# Editing a minibinder against an Actinomycetota PH domain-containing protein

The target was a PH domain-containing protein from Actinomycetota.

Target sequence: MADISTTDRTSWVEGLDRLTKDREGQDVTIEVLDRSFGDQTEAERLPFAYTSYDPKDDVVVVAVGGRSSSHPVVLRHMVPHPSQVDIDPDVGAFRVVEQDGTTTIVTFFSASGS

Starting binder sequence: SLKEILEKLEEIKKEAKEKWKDDPDKDLVFRIELTMDSGDPVKIDVNFFKDESGERGVNIFVYTKNKKLKKELKEILEKKKEELLQ

Structure prediction before any mutation:
Amino acid sequence: MADISTTDRTSWVEGLDRLTKDREGQDVTIEVLDRSFGDQTEAERLPFAYTSYDPKDDVVVVAVGGRSSSHPVVLRHMVPHPSQVDIDPDVGAFRVVEQDGTTTIVTFFSASGS
Amino acid sequence: SLKEILEKLEEIKKEAKEKWKDDPDKDLVFRIELTMDSGDPVKIDVNFFKDESGERGVNIFVYTKNKKLKKELKEILEKKKEELLQ
């Protein structure tokens, strides 16, 4: 039942930084639910690199691919001007809602259980 | 149309360079929304970033219900990435 704050931007920086540490070594699937285009999968079970909220640029970043400095990040999905960030540690997922309702869902998976 | 997409990419490139004069490390997200001549609506996100080595990069995302169009546009636009970074 414990959700991290959904509209409090000061909690997003810490919450996504903690999630990055807690999910190190896992894979992620990134799905974008768009009113006009439906469910669009941007990444399917790719190595998780990091996620963050940049309050200066007002963007949530989800990076996948490379797990080292010599193996580059394959994709950086950026969600501009988020209105809501929900982190559900029990399900192993978070979602980011844009002002137009477009929703990005990031789901974590154990790399060994893929 | 593809021509419209390429024209908007040129505008995005110029705007990114202007924004980076003020903040060279800024992450930038640009969006193109249009309807192709086929009648298919398309949304294209152009995400500029600096990678872990400090070099600029770009990712391009295509959203459309037409799977064939999505694949074709992704292939064409992937080839434009280096031009966007010049």

All structures and binding outcomes described here were computed, and none was measured.

## W20R

Binder W20, in the first helix, had no lasting contact with the target. Replacing it with arginine left the modelled interaction about as strong as before. R20 found no partner either, although binder Y63 gained a hydrogen bond to target E42. The starting sequence remained the working design.

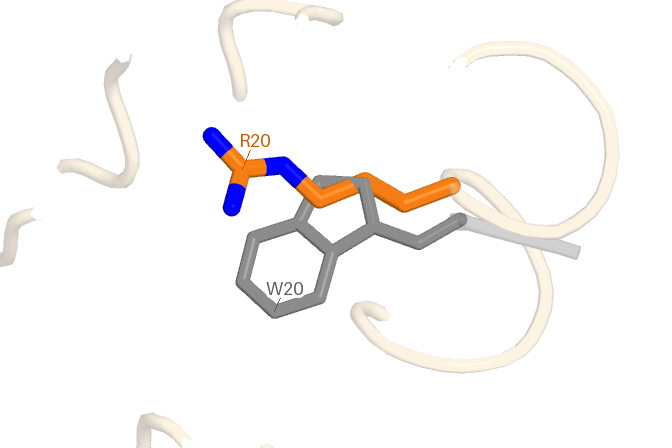
W20R, with no target residue near enough to draw; close-ups show old side chains in gray, new ones in orange and target residues in blue. Only one of the repeated predictions is pictured each time, with dashes for its possible hydrogen bonds; the text counts only contacts that most of the models share.

## K26R + D27N

In a binder loop, K26 formed a salt bridge with target D57, while D27 touched target M78 and lay near the acidic D54 and D57. The modelled interaction got stronger, and this variant became the working design. R26 preserved the bridge, and N27 hydrogen-bonded to target D54 while retaining a backbone bond to D57. Relief of charge repulsion probably helped, though neither edit was tested alone.

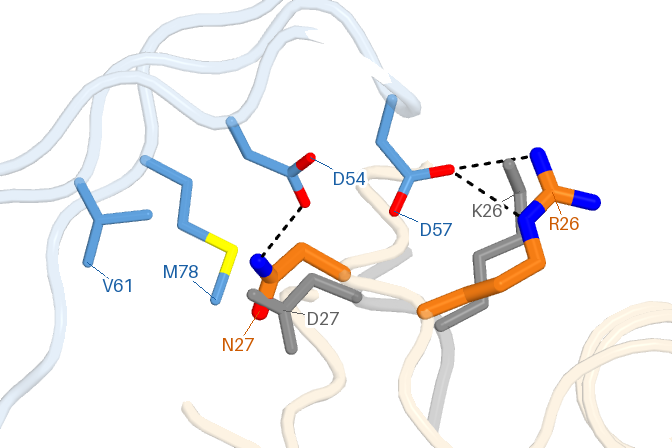
K26R and D27N with target D54, D57, V61 and M78.

## V29F + V42W + F61D

On the binder's strands, V29 lay against target V59, M78 and P80, V42 grazed target F37, and F61 covered target E42, L75, R76 and H77. This variant was expected to be a weaker binder and was dropped. F29 and W42 kept the same partners. D61 hydrogen-bonded to target H77, but losing the ring and putting an acid beside target E42 probably cost more.

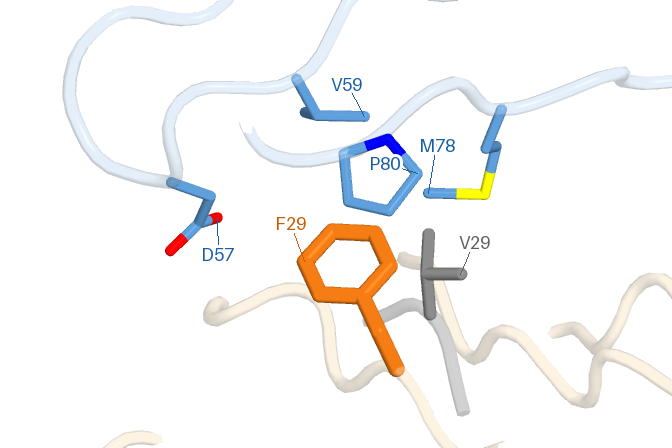
V29F with target D57, V59, M78 and P80.

## K43I + E52L

Binder K43 paired with target D34 and leaned on F37, while binder E52 paired with target R76. The modelled interaction became far weaker, so neither edit was kept. The binder could no longer be placed reliably, leaving its new contacts unknown. Hydrophobic side chains cannot make either salt bridge, which may explain the loss.

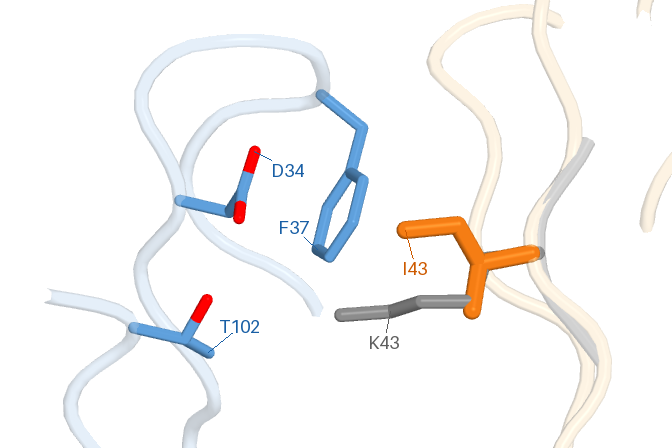
K43I with target D34, F37 and T102.

## E33I

E33, on the binder's first strand, had no consistent target partner. Isoleucine made the modelled interaction stronger and entered the working design. I33 settled against target F37, which binder Y63 released. Binder T64 and K65 gained backbone-to-backbone hydrogen bonds with F37, and K65 also bonded to the backbone of target R35. A hydrophobic neighbour probably held this target loop in position for backbone pairing.

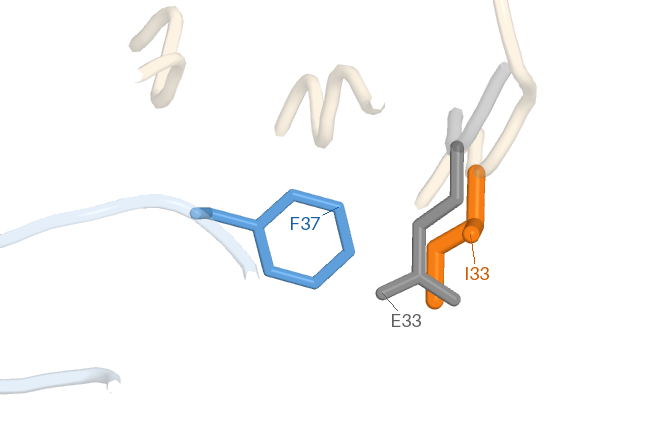
E33I with target F37.

## E10K + D51E

Binder E10, in the first helix, made no persistent contact, and D51, on the second strand, only brushed target R76. The modelled interaction was essentially unchanged, and the edits were left out. E51 formed a salt bridge with R76 as binder E52 lost its own, apparently exchanging one partner for an equivalent one.

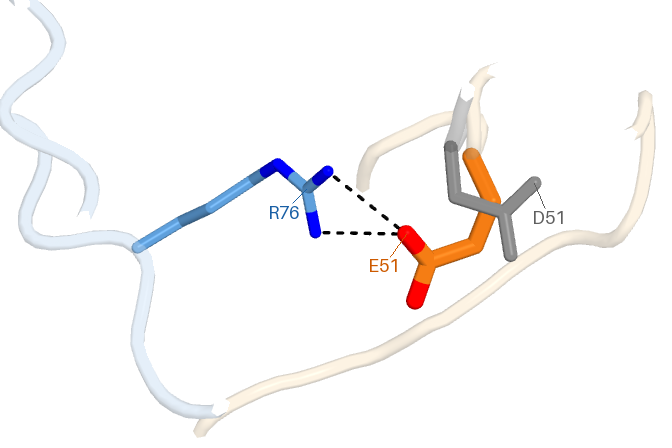
D51E with target R76.

## F49W + Y63L

Binder F49, on the second strand, rested on target R76 and M78; Y63, on the third, met target V32, Q40 and E42. A weaker binder was expected from this pair, which was discarded. W49 kept its partners, but L63 no longer reached target E42, and binder E52 lost its bridge to target R76. Either the shorter leucine or the bulkier tryptophan could have been responsible.

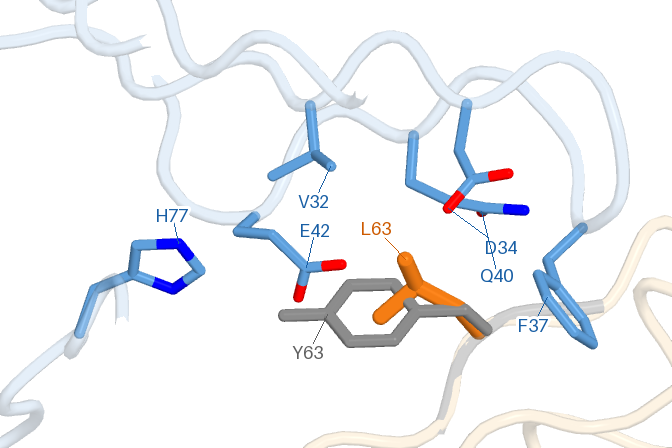
Y63L with nearby target residues, including V32, Q40 and E42.

## S1G + W20R + V46L

None of these binder residues engaged the target steadily: S1 at the N-terminus, W20 in the first helix or V46 on the second strand. The modelled interaction grew stronger, and all three edits were carried forward. The new residues also lacked target contacts, but binder N47 gained a hydrogen bond to the backbone of target R76. W20R alone had made little difference earlier. L46 may have adjusted its strand, but the contacts did not establish a cause.

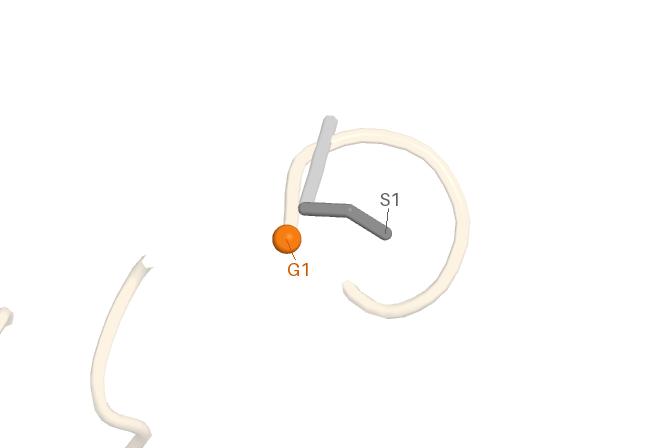
S1G, with no target residue within drawing range.

## N59L + Y63Q + K70Y

Binder N59, on the third strand, touched target L75 and bonded to the backbone of R76. Binder Y63 covered target V32, Q40 and E42, and K70, in the second helix, made a hydrogen bond to target Q40 and a salt bridge to E42. The variant was expected to be a much weaker binder and was set aside.

L59 touched target L75 and R76 without the hydrogen bond, Q63 shifted to target F37 and G38, and Y70 scarcely reached target Q40. Binder K43 gained polar contacts with target D100 and T102, which apparently could not offset these combined losses.

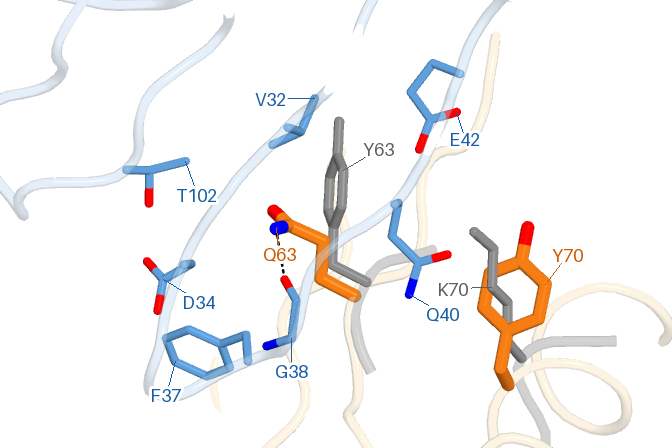
Y63Q and K70Y with target residues including V32, F37, G38, Q40 and E42.

## L6K + D22E

L6 and D22, in the binder's first helix, had no regular target partners. Editing them left the modelled interaction much the same, and the working design stood. Neither replacement engaged the target, which likely explains the indifference.

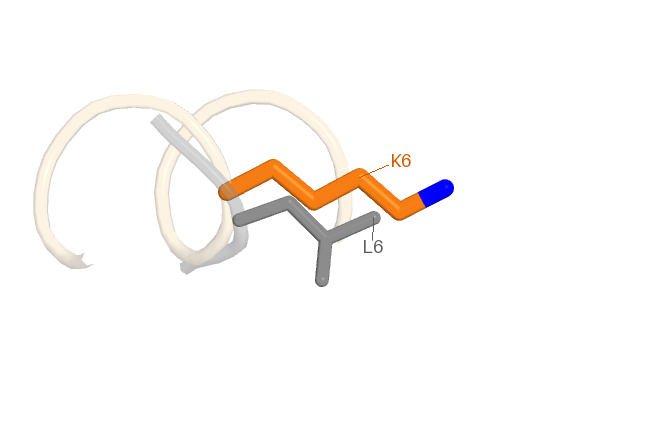
L6K, with no target residue close enough to show.

## K79G

Binder K79 sat in the second helix without a stable target contact. With glycine there, the variant was expected to bind about equally well and was not adopted. G79 made no contact either, suggesting that this side chain mattered little to the interface.

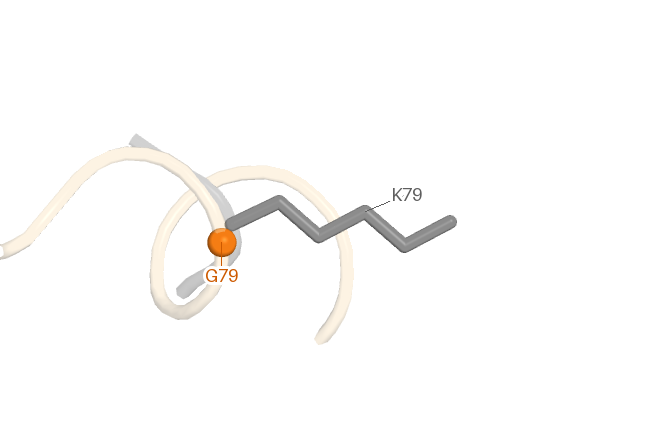
K79G, with no target residue near enough to appear.

## F61Y

Binder F61, on the third strand, lay against target E42, L75, R76 and H77. Adding a hydroxyl made the modelled interaction weaker, so phenylalanine stayed. Y61 kept target L75 and hydrogen-bonded to the backbone of R76, but lost its other packing. Binder N47 lost its bond to that backbone, while binder N59 and Y63 came away from target L75 and E42, respectively. Satisfying the hydroxyl probably displaced the ring and disturbed its neighbours.

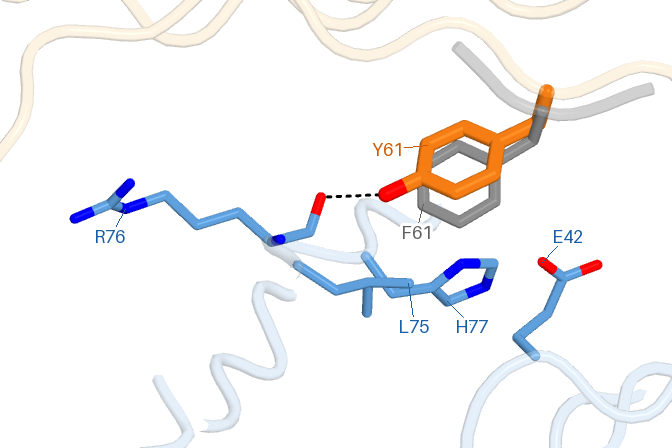
F61Y with target E42, L75, R76 and H77.

## V29L + K65M

Binder V29 nestled against target V59, M78 and P80. K65, in a binder loop, bonded to the backbones of target R35 and F37 and touched G38. The modelled interaction got weaker, and both edits were dropped. L29 lost target V59, and M65 lost the bond to target R35. Valine's branched shape, lysine's donor group or both may have mattered.

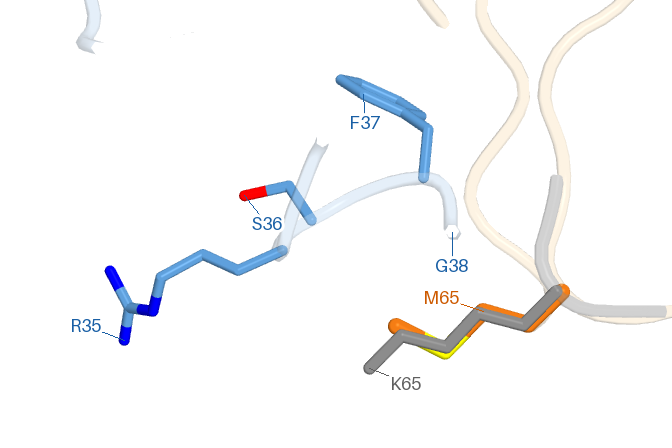
K65M with target R35, S36, F37 and G38.

## E52V + V62L

The binder's loop residue E52 formed a salt bridge with target R76, and V62, on the third strand, skimmed target Q40. Expected to be a weaker binder, this variant was not kept. V52 could not pair with the arginine, and L62 remained marginal. Binder Y63 and K70 also lost their contacts with target E42, so the cost may have arisen at either site.

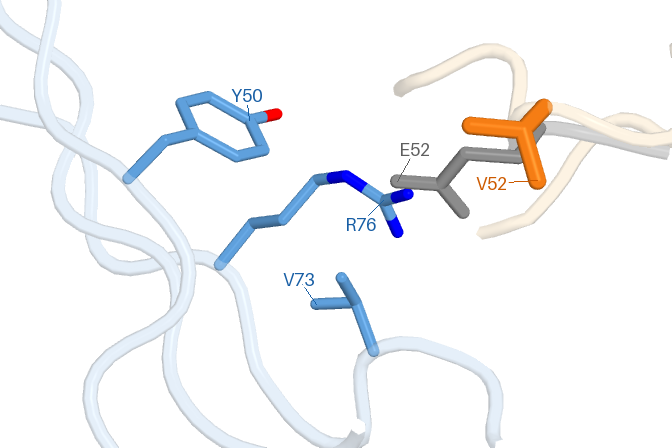
E52V with target Y50, V73 and R76.

## D22E + R56H + K80Y

Binder D22, R56 and K80, in the first helix, third strand and second helix, all lacked sustained target contacts. Together the edits gave a stronger modelled interaction and joined the working design. None of the replacements engaged the target. Binder R26 regained close packing against target D57, but the contacts offered little further explanation.

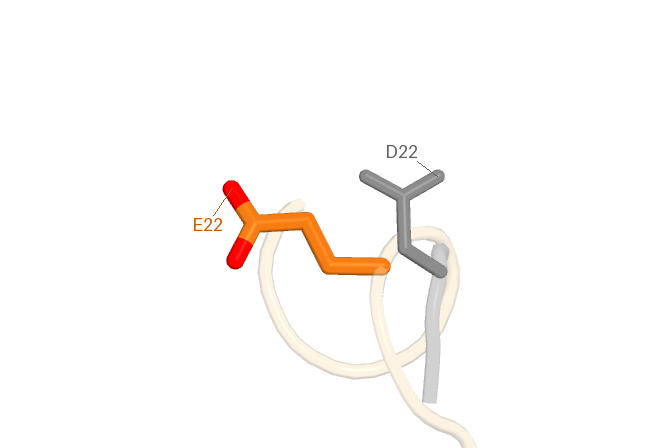
D22E, with no target residue close enough to draw.

## N27F + K43M + T64Q

Binder N27 hydrogen-bonded to target D54, K43 paired with target D34, and T64 used its backbone to bond with target F37 and Q40. The modelled interaction weakened, and the edits were discarded. F27 spread over target D54, V59, V61 and M78, but the D54 hydrogen bond, the D34 bridge and position 64's bond to F37 disappeared. Binder I33 and K65 also let go of target F37 and R35, respectively. The added hydrophobic contact probably could not repay these losses.

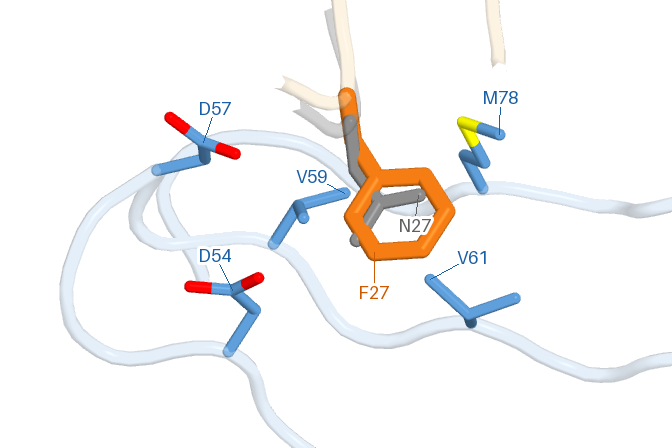
N27F with target D54, D57, V59, V61 and M78.

## K3E

K3, early in the binder's first helix, had no enduring target contact. Reversing its charge made no appreciable difference to the modelled interaction, and lysine was retained. E3 also had no partner, so the charge there was presumably unimportant.

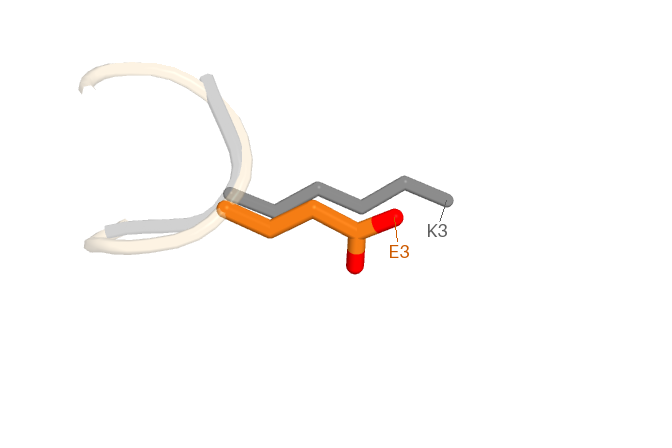
K3E, with no target residue in drawing range.

## R31K + Y63F

Binder R31, on the first strand, touched target P80 and paired with E98, while binder Y63 lay on target V32, Q40 and E42. The result was expected to be a weaker binder and was not carried forward. Both replacements kept those contacts, and F63 added target F37, though binder V29 lost target V59. The contacts did not clearly explain the decline.

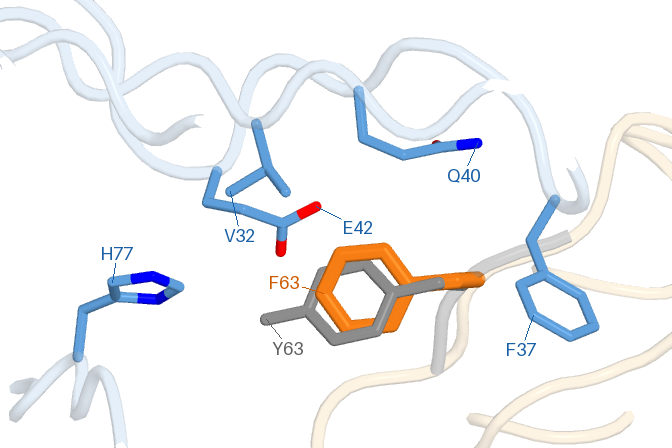
Y63F with target V32, F37, Q40, E42 and H77.

## The design with S1G + W20R + D22E + K26R + D27N + E33I + V46L + R56H + K80Y

The last working design was the best overall and was expected to be a far stronger binder than the starting one.

Final sequence: GLKEILEKLEEIKKEAKEKRKEDPDRNLVFRIILTMDSGDPVKIDLNFFKDESGEHGVNIFVYTKNKKLKKELKEILEKYKEELLQ

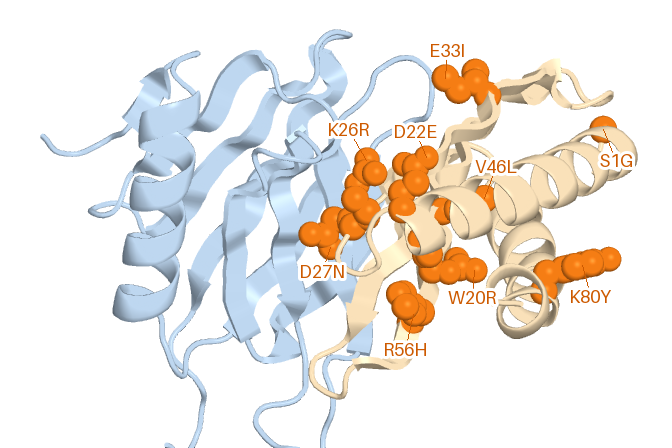
The final complex, with the target in pale blue, the binder in pale orange and side chains that differ from the start as orange spheres.

## What this target wants from a binder

The predictions favored binder strands presenting closely fitted hydrophobic side chains: V29 against target V59, M78 and P80; F49 against target R76 and M78; F61 against target E42 and L75 through H77; and Y63 against target V32, Q40 and E42. Single edits gave the clearest evidence, favoring phenylalanine over tyrosine at binder position 61 and isoleucine over glutamate at 33, beside target F37.

Around that core, the predictions favored complementary charges, with binder D23, R26, R31, K43, E52 and K70 pairing with target K56, D57, E98, D34, R76 and E42, respectively. They also favored hydrogen bonds from a neutral binder N27 to target D54, from binder N47 and N59 to the backbone of target R76, and from binder T64 and K65 to the target's F37 loop.

Variants that put an acid beside target E42, traded polar partners for hydrophobic residues, enlarged binder V29 or replaced binder Y63 were all predicted to bind more weakly, although each carried several edits. Changes outside the interface were neutral or helpful in the models, for reasons the contacts left largely unresolved.